Nanobody design against D-ribose pyranase

The target was D-ribose pyranase: MKLGRILNKKLNTAIAGMGHGDVLMICDAGFPIPTDEQRIDLALEKDCPTIEQLMDLILSDFCYERVIVASEMKDYNRPLYDFVERTCARCPVEGVPYAQFMAEMPKKAKYIVRSGAFNPYGNIAFVSAIDAPRWWNKEGLVVPDVYKGRA

The starting nanobody, numbered sequentially rather than by an antibody scheme, was: QVQLQESGGGLVQAGGSLRLSCAVSGSISSIDTLGWYRQAPGKQREFVASITSDGITHYRDSVKGRFTISRDNAKNTVYLQMNSLKPEDTAVYYCNAYKLTGEGKYRVEEYWGQGTQVTVSS

Predicted complex (target, then binder):
Amino acid sequence: MKLGRILNKKLNTAIAGMGHGDVLMICDAGFPIPTDEQRIDLALEKDCPTIEQLMDLILSDFCYERVIVASEMKDYNRPLYDFVERTCARCPVEGVPYAQFMAEMPKKAKYIVRSGAFNPYGNIAFVSAIDAPRWWNKEGLVVPDVYKGRA
Amino acid sequence: QVQLQESGGGLVQAGGSLRLSCAVSGSISSIDTLGWYRQAPGKQREFVASITSDGITHYRDSVKGRFTISRDNAKNTVYLQMNSLKPEDTAVYYCNAYKLTGEGKYRVEEYWGQGTQVTVSS
Repeated sequence: MKLGRILNKKLNTAIAGMGHGDVLMICDAGFPIPTDEQRIDLALEKDCPTIEQLMDLILSDFCYERVIVASEMKDYNRPLYDFVERTCARCPVEGVPYAQFMAEMPKKAKYIVRSGAFNPYGNIAFVSAIDAPRWWNKEGLVVPDVYKGRA
Repeated sequence: QVQLQESGGGLVQAGGSLRLSCAVSGSISSIDTLGWYRQAPGKQREFVASITSDGITHYRDSVKGRFTISRDNAKNTVYLQMNSLKPEDTAVYYCNAYKLTGEGKYRVEEYWGQGTQVTVSS
């Protein structure tokens, strides 16, 4: 039996397949996911799972370097925005206009995890990172300037 | 139907300034986000700046503090003021519009201009 927190097969497969710079989204229940290949549909019913539950679970096993939301979230869904900002403390939350997010982010995302959330502007994109401390932690390596302070 | 036409491109020395204009045919008030993108030869088109109907702006990090996007709804025009220009800013600059449609605003229409050349010499 798998010992890690994530038991869902498709979600584990998705996270294991994420390379540096790949985009993973978590979305609300109404989000129009473009393709079945991107879709990881975990919605059971209204607010089950919540976006907050999925963030807590996924970020326990996923290394990211950027977090991107619709700018409107800060003004119209402050509770969710504050949760995202608090949860992603080492990385500033980037905002883009909702129309720009909807036009561009689904095309970039490798996977889109659908929640049951009835939560407005409840769409978050994560840009996958490498685990820089482990990446550069071998005898004989010389850390490039771009990774100094991260390794 | 939205049509976009850029103007104001040209040749400028490094450290100089240019102001790009984009004329919007149809109602600019029906556009949710207006923006500028750029494409250098052999590179992918990249985001530069955007402005919402409410006037909220966003910038690519490399241009923040140097470029200013603005809109004039009375003139149906969006502007990009480019200051402290660098050779790295050399590209074709495209005006862009995103319009949300459909019930619940989950559908997005996208519109692009023809582009205007900006060349920054060292």

All structures and binding outcomes here were computed predictions, with no experimental measurements behind them.

Round 1. The replacement Y98S was made in CDR3 of the starting design, which served as the first template. Binder Y98 had rested against target helix residues A99, Q100, A103 and E104, with a hydrogen bond to E104. Compared with the template, Y98S produced much looser predicted binding. The variant could not be placed reliably on the target, probably because serine was too small to cover the stretch of helix that lay under the tyrosine.

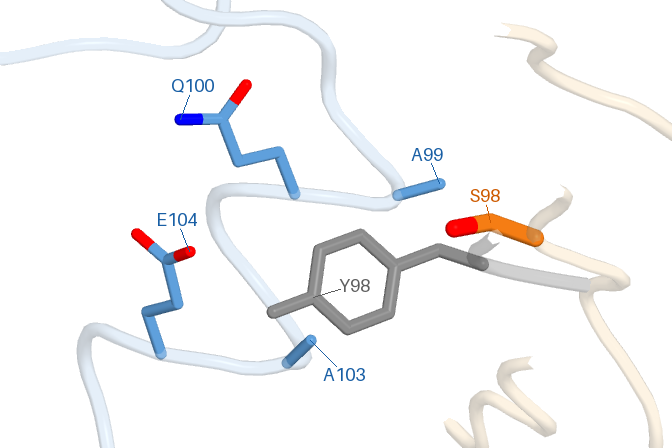
Binder replacement Y98S is shown with the old side chain in gray, the new one in orange, and target A99, Q100, A103 and E104 in blue. Dashes in these pictures mark polar contacts in a single prediction; some don't hold up in repeat predictions, and the text doesn't count them.

Round 2. S50Q in CDR2 was combined with Y106H in CDR3. Binder S50 had formed a hydrogen bond to target Q100, and binder Y106 had lain against target loop residues G30 and P32. The predicted binding outlook for the pair was strongly negative, and no dependable bound arrangement emerged. Glutamine may have been too long for the space beside target Q100, or histidine may have suited the loop poorly, but their effects could not be separated.

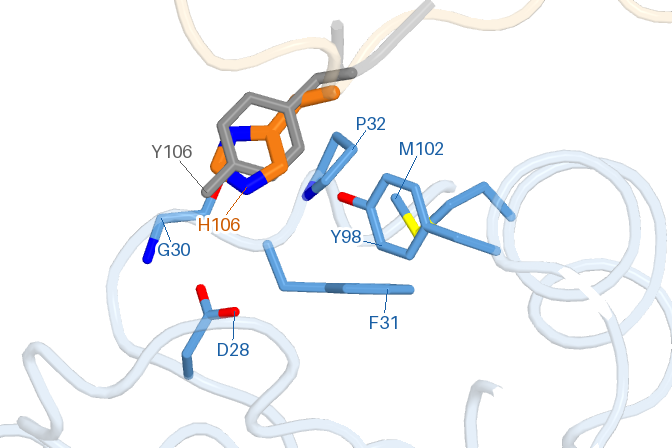
Binder replacement Y106H is shown with target D28, G30, F31, P32, Y98 and M102.

Round 3. Y98I and Y106F changed the binder's CDR3 tyrosines that had contacted the target helix around A99 and the target loop at G30 and P32, respectively. Against the target, this form was predicted to perform far worse than the template. Its position in the complex was uncertain. Isoleucine, which branches close to the backbone, may have fitted the helix badly, although the hydroxyl lost at binder position 106 could also have mattered.

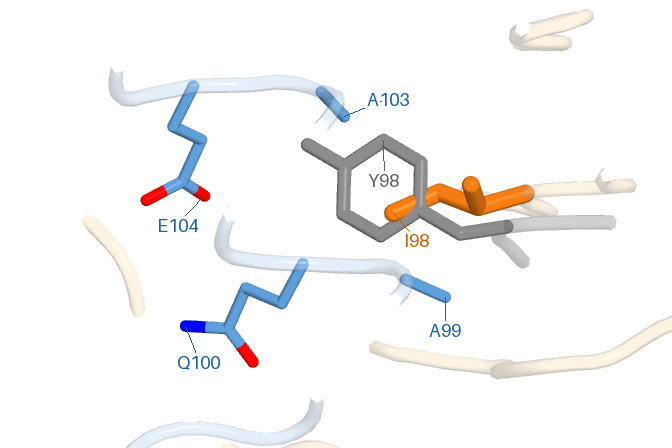
Binder replacement Y98I is shown with target A99, Q100, A103 and E104.

Round 4. Y106F was paired with E110T, both in CDR3. Binder Y106 had touched target G30 and P32, while binder E110 had formed a salt bridge with K107 on the target helix. Given these replacements, binding was expected to be diminished. F106 only grazed target P32, Y98 and M102, and T110 made marginal contact with target A103. The short, neutral threonine could not keep the salt bridge, a plausible cost, but the weaker contact with the loop may have contributed too.

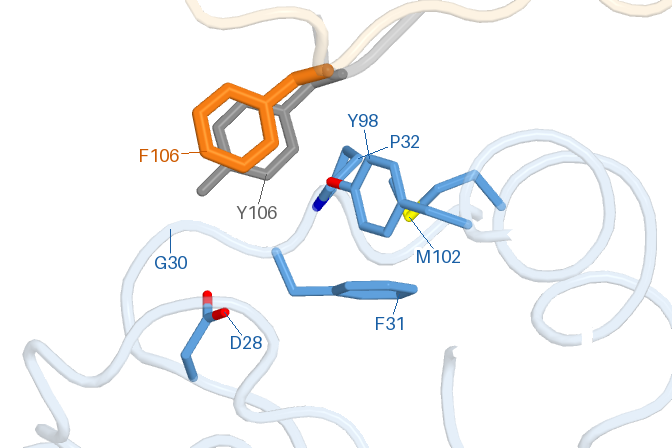
Binder replacement Y106F is shown with target D28, G30, F31, P32, Y98 and M102.

Round 5. Y98N put a small amide in place of the binder tyrosine that had covered target A99, Q100, A103 and E104. For Y98N, the model expected binding to fall. N98 retained contact only with target A99. Elsewhere, binder E110 came to rest against target A103, and binder H58 lost its hydrogen bond to target S71. Asparagine seemed too short and polar to stand in for the ring along the helix.

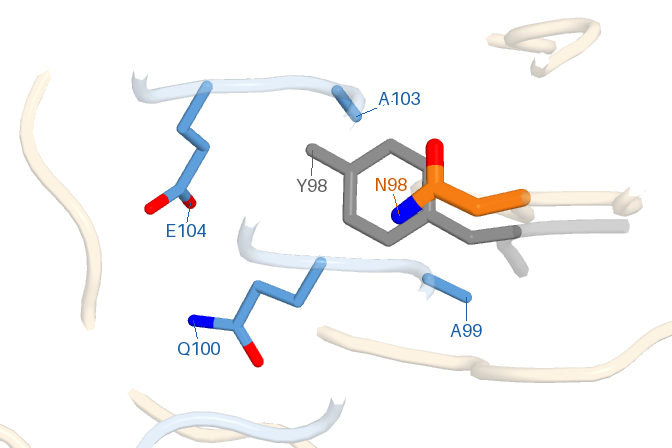
Binder replacement Y98N is shown with target A99, Q100, A103 and E104.

Round 6. L100W replaced the CDR3 leucine that had sat against the target's own Y98 and its neighbor A99. Compared with the template, L100W gave much looser modelled binding. No reliable complex was obtained, so the tryptophan's contacts were unknown. Its large, rigid ring system probably needed more room than this end of the target helix offered.

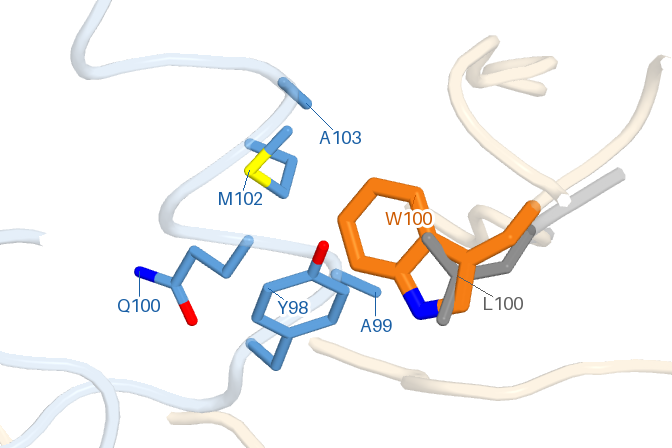
Binder replacement L100W, laid onto the earlier design's pose, is shown with target Y98, A99, Q100, M102 and A103.

Round 7. Y98M exchanged the binder tyrosine that had lain along the target helix and hydrogen-bonded to E104 for methionine. The predicted binding outlook was about neutral, and the template was kept. M98 contacted target A99, Q100 and A103 but not E104. Binder Y106 gained contact with target D28 and M102, and binder R107 with target P32. A long, flexible, nonpolar side chain apparently covered enough of the helix to make the hydrogen bond dispensable, though the gains elsewhere may have offset a loss.

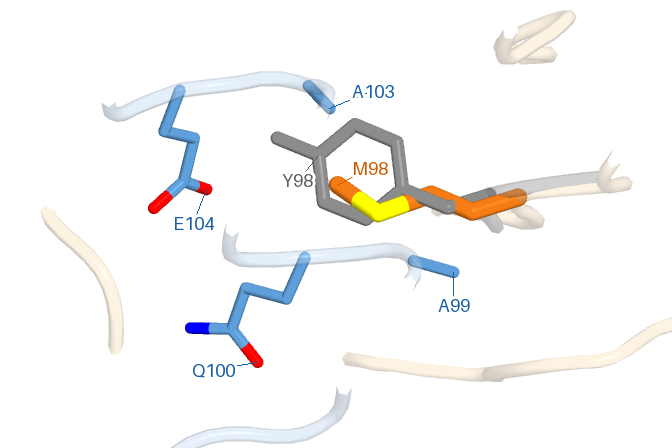
Binder replacement Y98M is shown with target A99, Q100, A103 and E104.

Round 8. L100R and Y106F were made together in CDR3. Binder L100 had touched target Y98 and A99, and binder Y106 had touched target G30 and P32. Against the target, this form was computed to perform far worse than the template, and it had no well-defined binding position. A long, charged arginine may have been a poor match for the leucine's largely nonpolar site, but its effect was not isolated from that of Y106F.

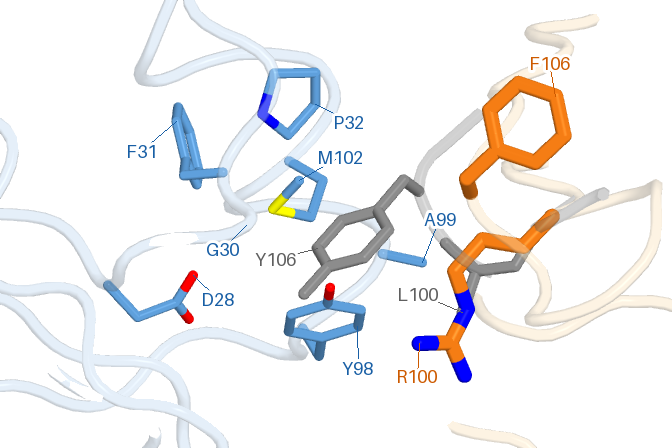
Binder replacements Y106F and L100R, laid onto the earlier design's pose, are shown with target D28, G30, F31, P32, Y98, A99 and M102.

Round 9. S50Y replaced the CDR2 serine that had hydrogen-bonded to target Q100. Given S50Y, the model expected greatly diminished binding, and it could not position the nanobody with confidence. Target Q100 was also contacted by binder F47 and Y98 in the template, so there was probably little space beside it for a side chain much larger than serine.

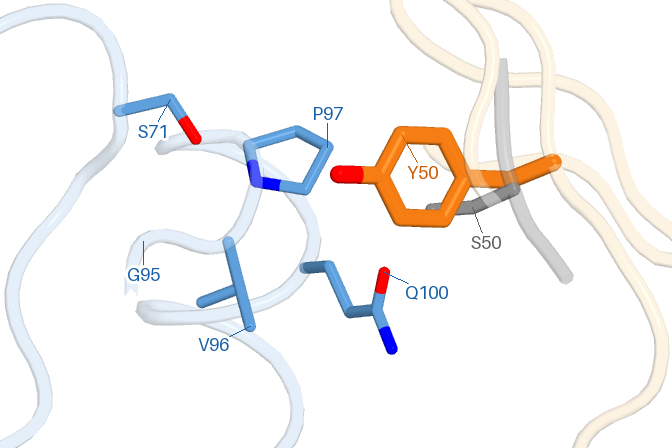
Binder replacement S50Y is shown with target S71, G95, V96, P97 and Q100.

Round 10. Y98E introduced an acid where the binder tyrosine had met target A99, Q100, A103 and E104. For Y98E, binding was predicted to fall sharply. No trustworthy bound structure resulted. The carboxylate may have been repelled by target E104, and it would have been a poor partner for the methyl groups of the helix alanines.

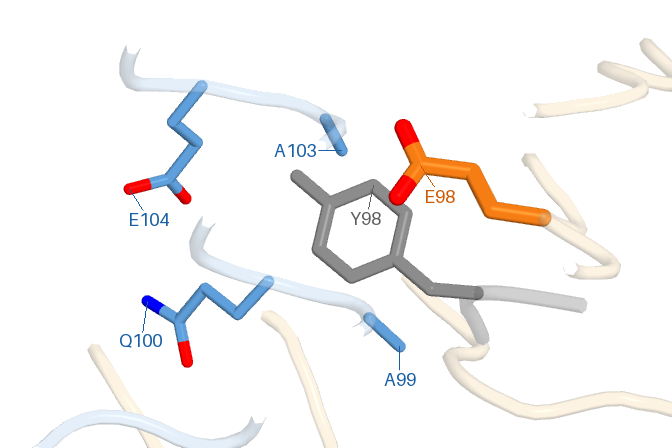
Binder replacement Y98E is shown with target A99, Q100, A103 and E104.

Round 11. T101I changed a CDR3 threonine that had made no consistent contact with the target. Compared with the template, T101I produced tighter predicted binding, and this variant became the new template. I101 had no lasting contact with the target either, so its contacts did not explain the gain. An indirect effect on the shape of CDR3 was one possibility.

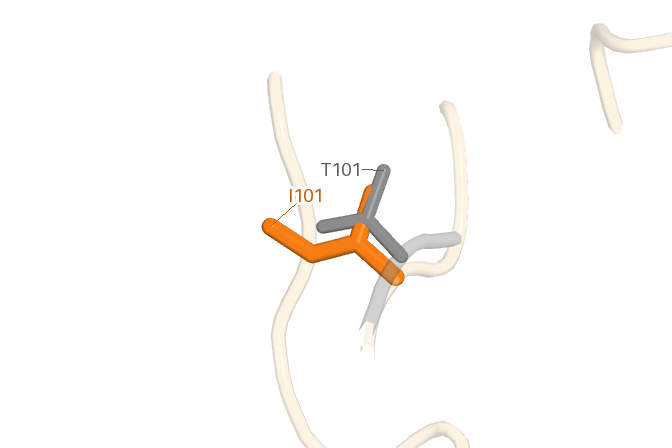
Binder replacement T101I is shown, with no target residue near enough to be drawn.

Round 12. Y106I was made on the new template, in which binder Y106 had hydrogen-bonded to target D28 and lain against G30, F31 and P32 of the same loop. The predicted binding outlook was negative. I106 only brushed target P32, Y98 and M102, and the backbone hydrogen bond from binder K105 to target Y98 disappeared. Isoleucine likely lacked both the reach and the polar tip needed to engage target D28.

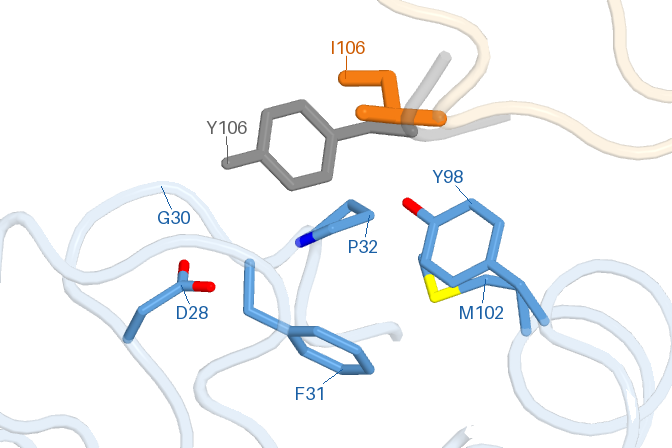
Binder replacement Y106I is shown with target D28, G30, F31, P32, Y98 and M102.

Round 13. T52H replaced the CDR2 threonine that had rested on target P97, just ahead of the helix. Against the target, the T52H form was predicted to perform far worse than the template. Its placement was unresolved. Binder T33 and H58 also touched that proline in the template, so an added imidazole ring may have crowded a closely fitted group.

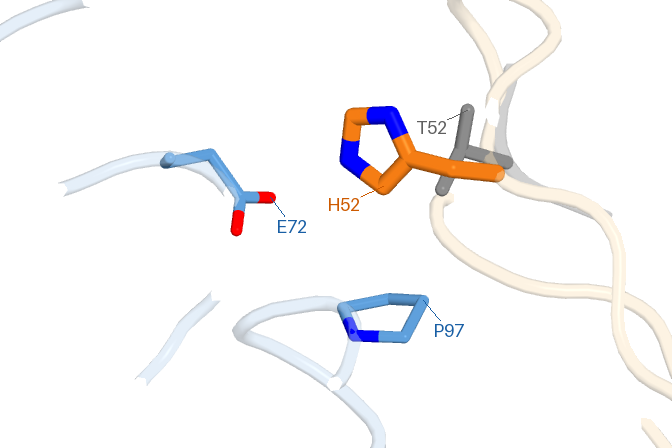
Binder replacement T52H is shown with target E72 and P97.

Round 14. Y106R substituted arginine for the binder tyrosine that had hydrogen-bonded to target D28 and touched target G30, F31 and P32. Given Y106R, binding was expected to improve, and the replacement joined T101I in the template. R106 formed a salt bridge with target D28 and stayed against P32. Pairing a long, positive side chain with the aspartate probably outweighed the contact given up at target G30 and F31.

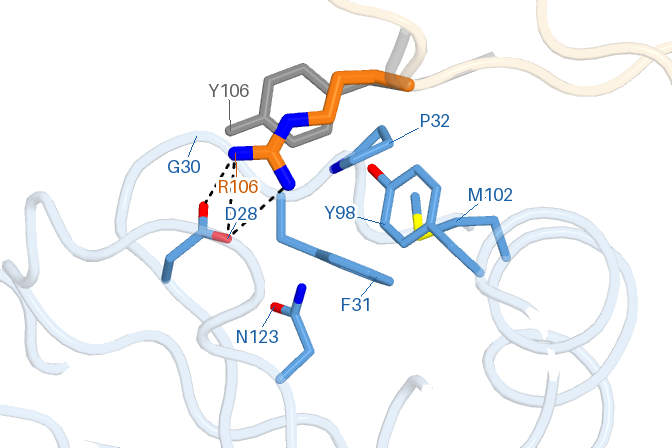
Binder replacement Y106R is shown with target D28, G30, F31, P32, Y98, M102 and N123.

Round 15. I56R and H58Y were made together in CDR2. Binder I56 had made no stable target contact, whereas binder H58 had hydrogen-bonded to target S71 and the G95 backbone and touched target V96 and P97. For this pair, the model expected binding to rise, and both replacements were carried forward. R56 formed a salt bridge with target D75. Y58 kept the hydrogen bond to target S71, lost the one to G95, and lay against S71, G95, V96 and P97. The new charge pair, the broader ring contact or both could have accounted for the gain.

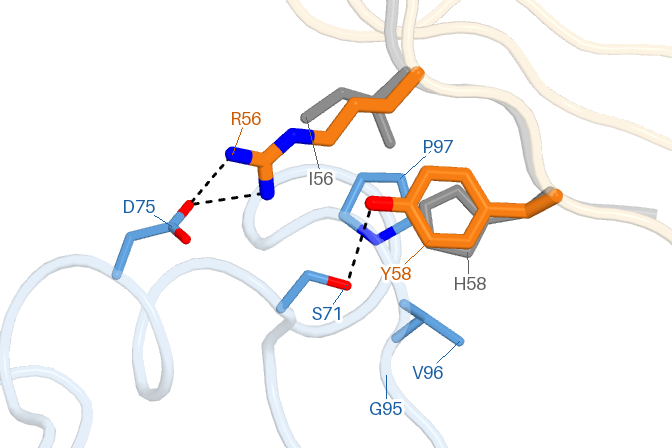
Binder replacements H58Y and I56R are shown with target S71, D75, G95, V96 and P97.

The best design overall carried I56R, H58Y, T101I and Y106R. It was predicted to bind far better than the starting nanobody, and its interface was modelled with confidence.

Its sequence was: QVQLQESGGGLVQAGGSLRLSCAVSGSISSIDTLGWYRQAPGKQREFVASITSDGRTYYRDSVKGRFTISRDNAKNTVYLQMNSLKPEDTAVYYCNAYKLIGEGKRRVEEYWGQGTQVTVSS

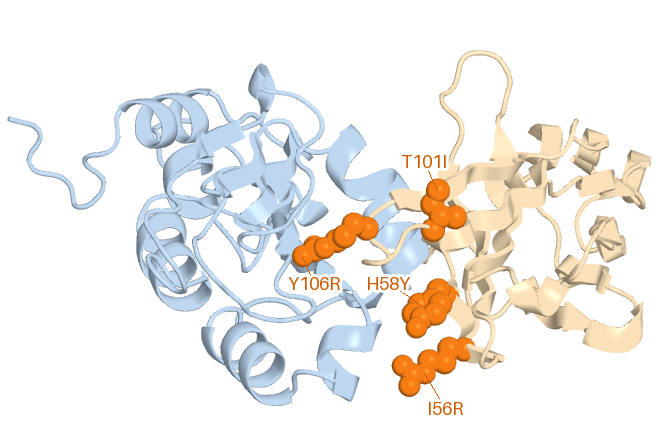
The whole final complex is shown with the target in pale blue, the binder in pale orange, and the side chains that differ from the start as orange spheres.

The predictions favored a binder that covered target P97 and the following helix with closely fitted side chains. Binder position 98 called for a long, largely nonpolar residue, with tyrosine and methionine about equal. Leucine suited binder position 100, while the small S50 and T52 suited the spaces beside target Q100 and P97. Binder T33, Y37, F47 and V108 and the backbone of K105 also contacted this region, but were never varied.

Around that core, the predictions favored complementary charges: binder R106 with target D28, binder R56 with target D75, and binder E110 with target K107. Of these, only R106 was tested alone. R56 arrived with binder Y58, which lay against target S71 and G95 to P97. Isoleucine was preferred to threonine at binder position 101 for no evident structural reason. The binder changes to avoid, as modelled, were short polar or acidic residues at 98, bulky rings at 50, 52 and 100, and isoleucine at 106, where a long side chain able to bond with target D28 fared better.